Designing a minibinder for Phaseolus ATG12

Our target is the ubiquitin-like protein ATG12 from Phaseolus.

Target sequence: MSAESPSSVRKVVIHLRATGDAPILKQSKFKIAGTDKFAKVIDFLRRQLHRETLFVYVNSAFSPNPDELVIDLFNNFGFDGKLVVNYACSMAWG

Starting binder: QFRRYRRRYRLYRRLIANASPREQRRILRRLQRIIFRLYNEFRRLRRQGNPEAEEILYFFRLFARLLQLLQRQMGEEDEDEDEGEYVDFDAYAQ

A model of the two together, with the target as the first chain:
């Protein structure tokens, strides 16, 4: 079997990580449906932090297109069985 | 050119081992730019159906791993954020 079946919807592990002065979430580790778009993670962070202005990125280096599927981000850019998503309230990239 | 990426990876791997704090910040920014470029190149090649996307992803992962190592050396990784269980995203977000 060289391809995943559509009926095998996979949940993937994401780890939401505060950077700079962003508040640390009470819950930062989640299982999320791989068929969800990255926009869903961004919207969640905005609601949790009560902020419209939020910088969300992966591998401390790039902001995924909000339309990208979480499973694709996980498979391509995840490490150690998880996708680490960074968030910041201000642009403090070093 | 893939040969240039391989050479660059080996260079930064050595430089990180003994980098001063000032050098660490400089290397961090360079790694971030390389990873950002590799991400955009990967997206472009994938949209075209070009199999070279896989080689770009390979180098992306090498540089992303170096960035993680550097961030750990700089103390920017979590030391105490082991929370145990993963929670279902949809159930939590309600």
């Amino acid at each position: 079997m060289s391809a995943e079946s559509p009926s095998s919807v996979r949940k993937v592990v994401i780890h939401l990580r505060a950077t700079g002065d962003a508040p640390i979430l009470k819950q930062s580790k989640f299982k999320i449906a791989g068929t969800d778009k990255f926009a869903k993670v961004i919207d969640f962070l905005r609601r949790q932090l009560h902020r419209e202005t939020l910088f969300v990125y992966v591998n401390s280096a790039f902001s995924p297109n909000p339309d990208e599927l979480v499973i694709d981000l996980f498979n391509n850019f995840g490490f150690d069985g998880k996708l680490v998503v960074n968030y910041a309230c201000s642009m403090a990239w070093g | 050119q893939f040969r240039r990426y391989r050479r660059r990876y080996r260079l930064y791997r050595r430089l990180i081992a003994n980098a001063s704090p000032r050098e660490q910040r400089r290397i961090l920014r360079r790694l971030q730019r390389i990873i950002f470029r590799l991400y955009n190149e990967f997206r472009r090649l994938r949209r075209q159906g070009n199999p070279e996307a896989e080689e770009i992803l390979y180098f992306f992962r090498l540089f992303a791993r170096l960035l993680q190592l550097l961030q750990r050396q700089m103390g920017e990784e979590d030391e105490d954020e082991d929370e145990g269980e993963y929670v279902d995203f949809d159930a939590y977000a309600q």

The structures and effects we discuss are a model's predictions, plausible but untested by experiment.

1. We begin with Leu57Phe/Phe89Tyr, and predicted engagement of the target falls sharply. In the starting design, our reference, Leu57 rests against the target's Asn76 and Phe77, while Phe89 nestles among its Ile14, Phe30, Ile32, Lys40 and Phe44. The mutant cannot be placed reliably, so we can only suspect that extra bulk, or a hydroxyl in greasy surroundings, fits poorly.

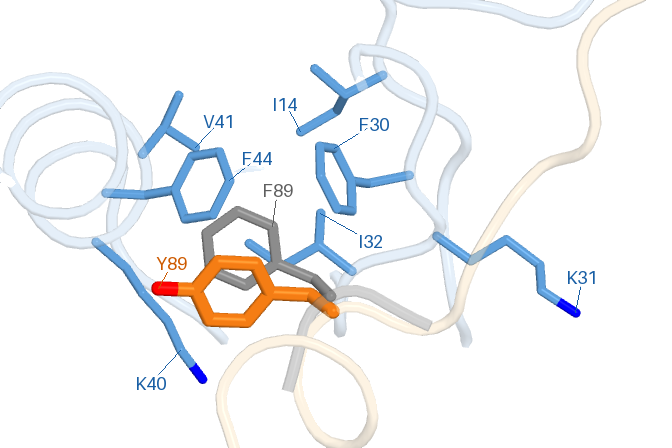
Phe89Tyr near the target's Ile14, Phe30, Ile32 and Phe44, with the old side chain gray, the new one orange and target residues blue. The close-ups each come from a single predicted structure, whose polar contacts are dashed; the text counts only contacts that most of the models share.

2. Bearing Arg65Tyr/Glu85Ser, the binder is predicted to bind less strongly. Arg65 lies against the target's Phe79 and forms a salt bridge with its Asp80; the uncharged tyrosine holds neither, and the binder's Ala64 also leaves Phe79. Position 85 is peripheral either way, so the arginine seems the likelier loss.

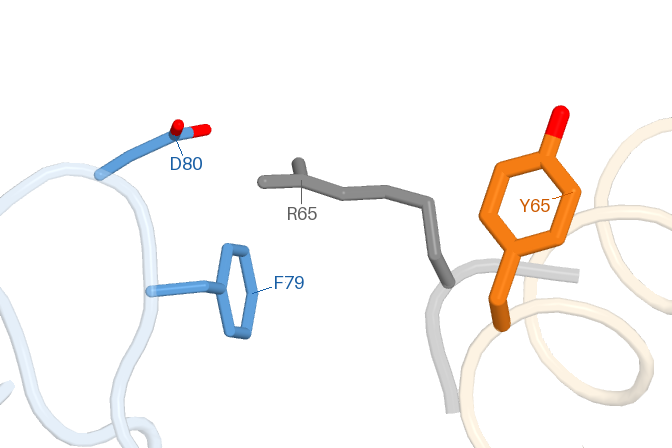
Arg65Tyr beside the target's Phe79 and Asp80.

3. Tyr39Val/Glu77Tyr likely makes a looser binder than the reference. Valine still touches the target's Phe62 and Phe77, but lacks tyrosine's hydrogen bonds to Glu68 and the Asn65 backbone. The new Tyr77 leans on the target's Arg17, apparently without compensating.

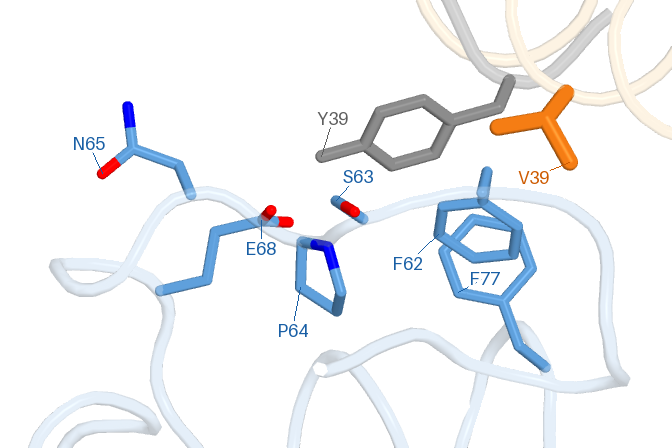
Tyr39Val with the target's Phe62, Asn65, Glu68 and Phe77.

4. For Tyr39Glu/Arg61Lys/Glu83Gln, the predicted effect on binding is strongly unfavorable. No dependable arrangement emerges, so we reason from the reference. Glutamate would bring negative charge near the target's phenylalanines and Glu68. Lysine lacks the guanidinium group of Arg61, a residue that bonds to the target backbone at Asn75 and Asn76 and covers Phe79.

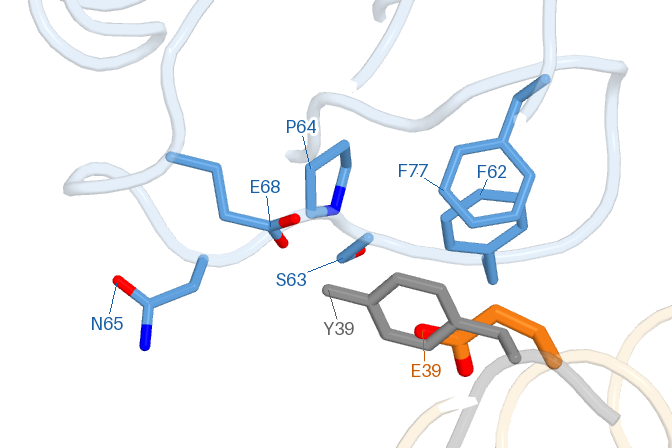
Tyr39Glu near the target's Phe62, Glu68 and Phe77.

5. With Arg61Phe/Asp78Gln/Tyr86Ile in place, the binder appears to fall far short of the reference. Again its position is unresolved. Phenylalanine cannot donate Arg61's side-chain hydrogen bonds, glutamine cannot keep Asp78's salt bridge to the target's Arg17, and isoleucine replaces a ring lying across the target's Val13, Lys29 and Lys31. Any of these could matter.

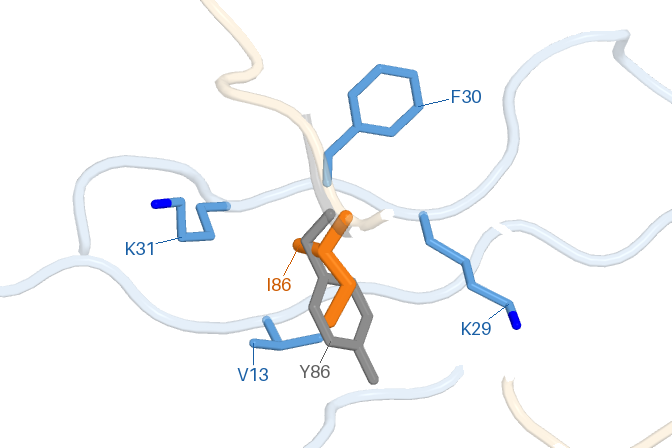
Tyr86Ile with the target's Val13, Lys29, Phe30 and Lys31.

6. For Phe60Ala/Glu77Asp/Phe89Met, binding probably deteriorates. Phe60 spans the target's Phe62 and Phe77, whereas alanine reaches only Phe77. Met89 keeps the backbone bond to the target's Lys31 and touches Phe30 and Phe44, but gives up Ile14, Ile32 and Lys40. Asp77 finds no lasting partner. Thinner hydrophobic packing at both sites is a plausible cause.

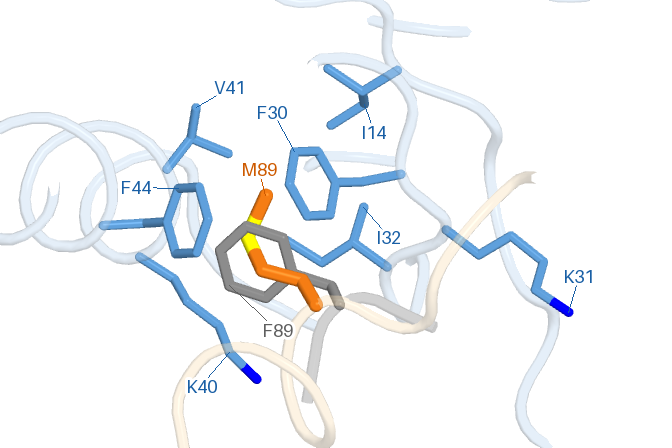
Phe89Met among the target's Ile14, Phe30, Ile32 and Phe44.

7. Engagement of the target by Arg43Gln/Glu76Leu is predicted to intensify. Gln43 replaces a salt bridge to the target's Glu68 with a hydrogen bond, and position 76 makes no stable contact before or after. Elsewhere, the binder's Arg61 shifts a backbone bond from target Asn75 to Gly78, its Tyr86 gains target His15, and its Tyr39 loses its hydrogen bonds. These mixed changes do not clearly explain the gain. We carry both substitutions into the new reference.

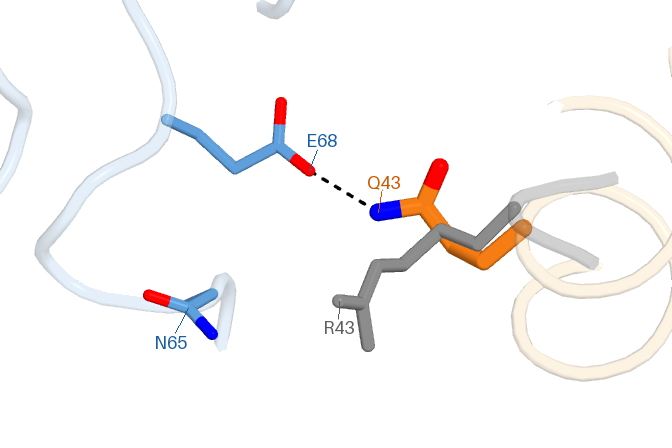
Arg43Gln beside the target's Asn65 and Glu68.

8. Bearing Phe60Trp/Arg61Gly/Asp78Glu, the binder is expected to bind much less strongly. Tryptophan still meets the target's Phe62 and Phe77, and position 78 only grazes its Arg17 either way. Glycine, however, abandons Arg61's contacts with target Asn76, Gly78 and Phe79, and tends to destabilize helices. It is our main suspect, although the larger ring could also disturb the fit.

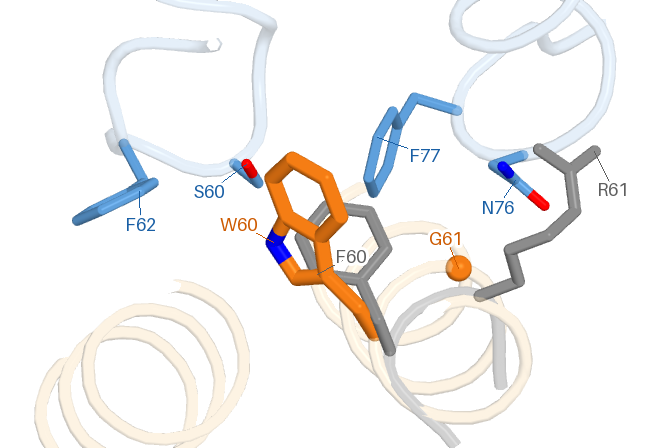
Phe60Trp and Arg61Gly near the target's Phe62, Asn76 and Phe77, with the old binder overlaid on the new pose.

9. Gln68Asn/Glu77Asp likely makes a far looser binder than the reference. Asp77 gains a salt bridge to the target's Arg17, but the shorter Asn68 loses the target's Phe79. The binder's Arg61 and Ala64 leave that ring too, and Arg61 trades target Gly78 for Asn75. Disruption around Phe79 seems to outweigh the new charge pair.

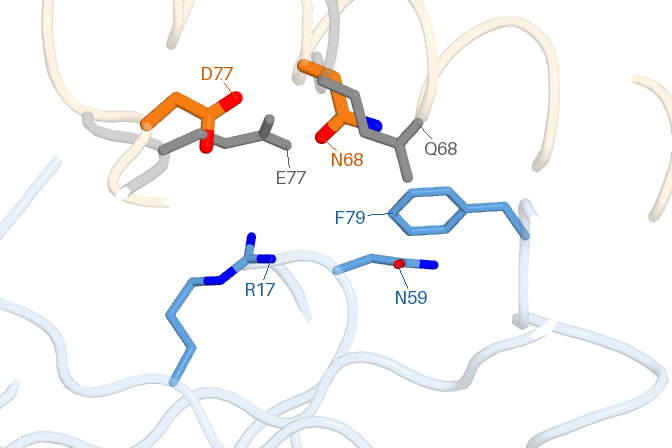
Gln68Asn and Glu77Asp with the target's Arg17, Asn59 and Phe79.

10. For Phe36Ala/Asp78Glu/Phe89Ile, the predicted effect on binding is about neutral. Ala36 only brushes the target's Phe62, where phenylalanine sat firmly, and Glu78 drifts from its Arg17. Ile89 loses target Ile14 and Lys40 but retains Phe30, Ile32, Phe44 and the Lys31 backbone bond, while the binder's Tyr92 picks up Gln48. Smaller nonpolar side chains seem tolerable in this combination, but we keep the reference.

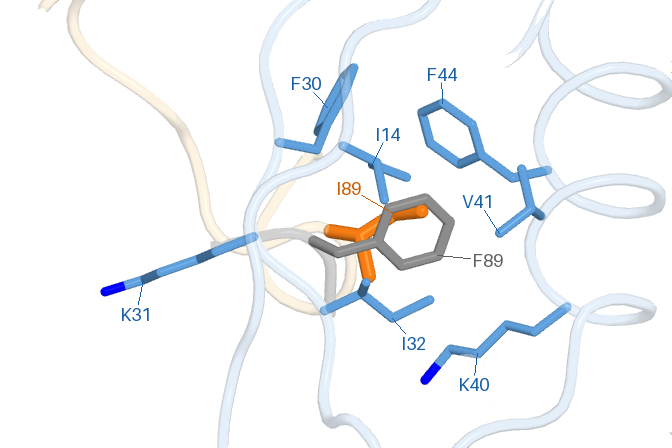
Phe89Ile among the target's Ile14, Phe30, Ile32 and Phe44.

11. With Phe60Val/Arg65Lys in place, the binder appears to underperform the reference badly. Valine, like alanine earlier, loses the target's Phe62, and the binder's Phe42 and Leu57 come away from Phe77. Lys65 bonds to the target's Gly78 backbone instead of pairing with Asp80, which the binder's Arg72 takes up. A large ring at 60 may hold this hydrophobic cluster together.

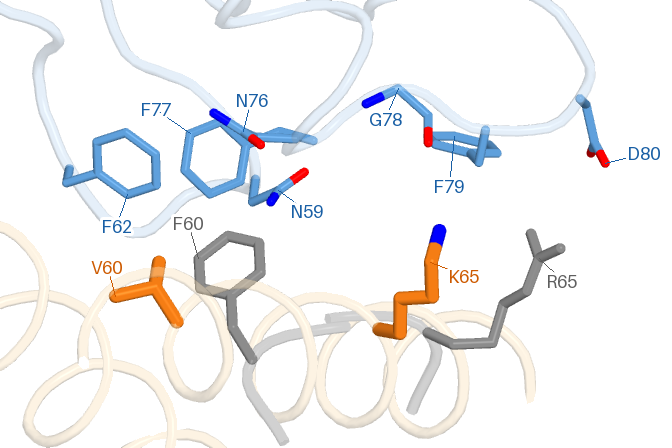
Phe60Val and Arg65Lys with the target's Phe62, Phe77, Gly78 and Asp80.

12. For Tyr39His/Tyr92Arg, binding probably deteriorates severely. Histidine preserves contact with the target's Phe62 and Phe77, though it is smaller and more polar. Tyr92 covers the target's Gln27, Phe30 and Phe44, whereas arginine keeps only Phe30. Both substitutions may suit these aromatic surfaces poorly, and we cannot separate their effects.

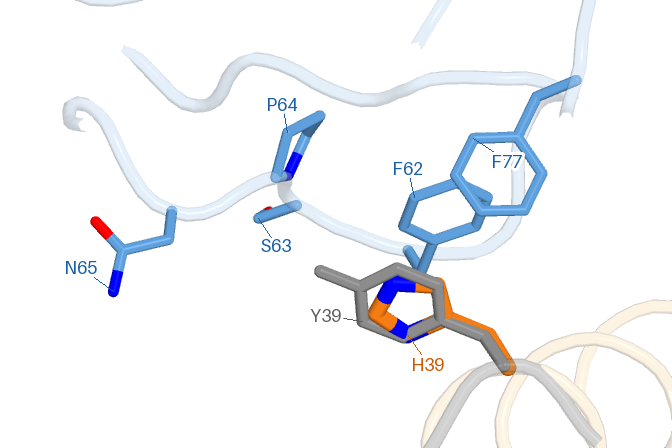
Tyr39His beside the target's Phe62, Pro64 and Phe77.

13. Engagement of the target by Ile35Leu/Glu77Asp/Asp82Ala is predicted to strengthen. Leucine keeps isoleucine's contact with the target's Ala61 and generally suits a helix better. Asp77 turns a glancing contact with the target's Arg17 into a salt bridge, Ala82 gives up only a faint touch on its Lys29, and the binder's Phe60 gains Asn59. Glu77Asp also appears in weaker mutants, so we cannot credit it alone. All three substitutions enter the new reference.

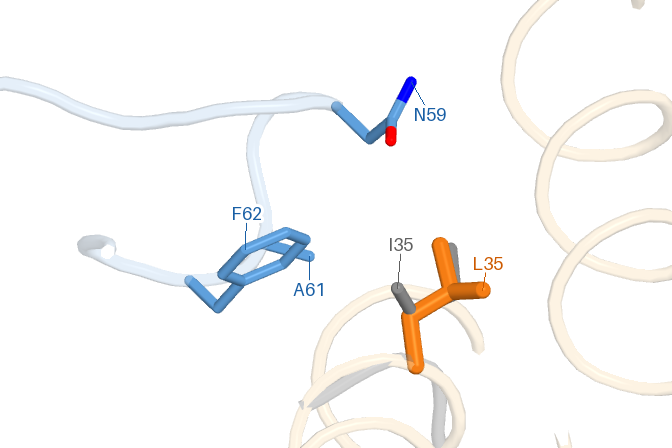
Ile35Leu near the target's Asn59, Ala61 and Phe62.

14. Bearing Phe42Ile/Tyr86Arg, the binder is predicted to bind far less strongly. Phe42 presses against the target's Asn76 and Phe77, while isoleucine scarcely reaches Phe77. Arg86 keeps target Val13, Lys29 and Lys31 but loses Phe30, and its positive charge may be unwelcome between lysines. The binder's Arg61 also lets go of target Gly78 and Phe79.

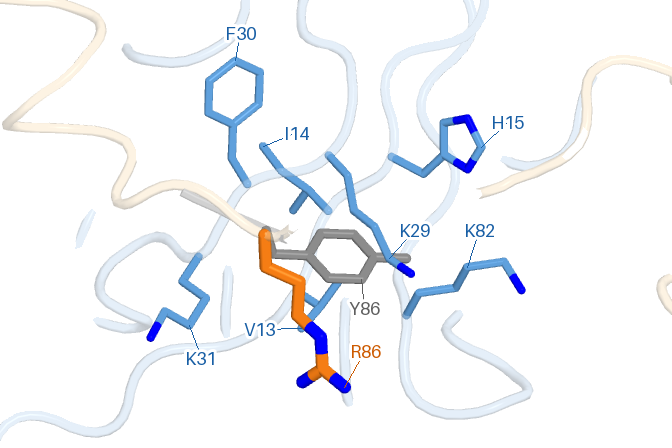
Tyr86Arg with the target's Val13, Lys29, Phe30 and Lys31.

15. Ala64Ser/Glu85Gln/Phe89Ile likely makes a much looser binder than the reference. The polar Ser64 leaves the target's Phe79, and the binder's Gln32 and Arg61 lose their bonds to the target backbone at Ser60 and Gly78. Gln85 gains a backbone hydrogen bond with target Gln27. Ile89 makes the same contacts as in the neutral tenth mutant, so suspicion falls mainly on the serine.

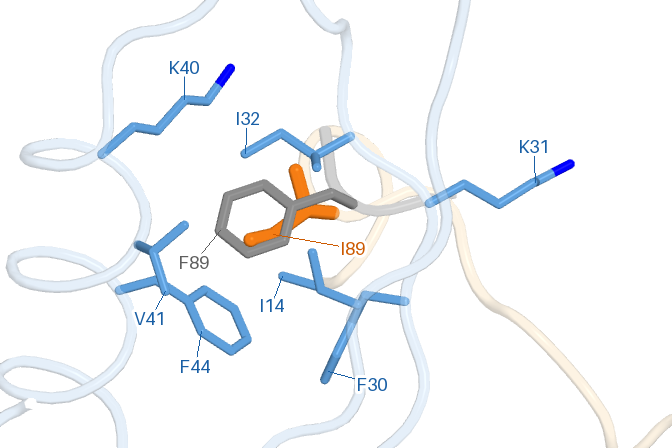
Phe89Ile with the target's Phe30, Lys31, Ile32 and Phe44.

16. For Arg25Glu/Gln68Asn, the predicted effect on binding is strongly unfavorable. Position 25 stays clear of the target, and Asn68 now rests on the target's Phe79, which glutamine only skims in this reference. Those contacts do not explain the drop. However, the binder's Arg61 exchanges target Asn76 and Gly78 for Asn75, and its Gln32 loses Ser60. Both Asn68 mutants disturb Arg61, suggesting an indirect effect, perhaps because asparagine suits helices less well.

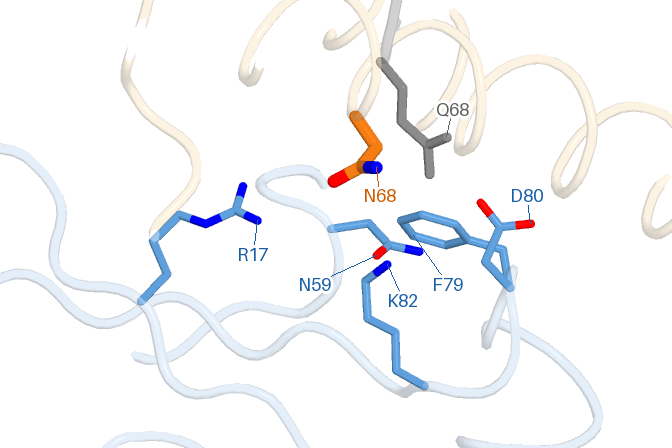
Gln68Asn near the target's Asn59, Phe79 and Asp80.

Our best design is therefore the thirteenth mutant, carrying Ile35Leu/Arg43Gln/Glu76Leu/Glu77Asp/Asp82Ala. It is predicted to bind far better than the starting design, with a confidently modelled interface.

Final binder: QFRRYRRRYRLYRRLIANASPREQRRILRRLQRILFRLYNEFQRLRRQGNPEAEEILYFFRLFARLLQLLQRQMGLDDEDEAEGEYVDFDAYAQ

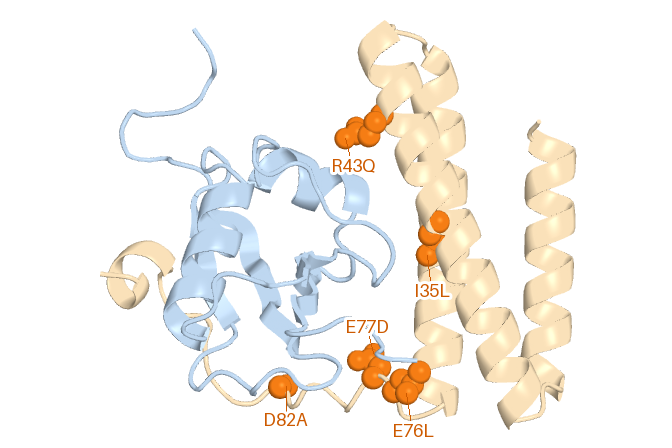
The final complex, with the target pale blue, the binder pale orange and side chains that differ from the start as orange spheres.

So what does this target want? Every mutant combines substitutions, so these preferences are inferences. On the binder's helices, the predictions favor aromatic rings at 39, 42 and 60 and leucine at 57, against the target's Phe62 and Phe77 patch. Around the target's Phe79, they favor Arg61 bonding to the backbone at Asn76 and Gly78, a small nonpolar Ala64, Arg65 paired with Asp80, and glutamine at 68. Binder Gln32 and Gln43 supply hydrogen bonds to target Ser60 and Glu68.

In the binder's tail, the predictions favor Val87 and Phe89 pairing with the target backbone at Lys29 and Lys31, flanked by tyrosines at 86 and 92. Position 89 needs a hydrophobic side chain for the target's Phe30, Ile32 and Phe44, with isoleucine tolerated in one setting. Binder aspartates at 77, 80, 88 and 90 complement the target's Arg17, Lys11 and Lys40.

The predictions argue against shrinking the rings at 39, 42 and 60, replacing Arg61, making 64 polar, shortening Gln68, or putting charges in place of the tyrosines. A new contact at the edge does not appear to repay disruption around the target's phenylalanines.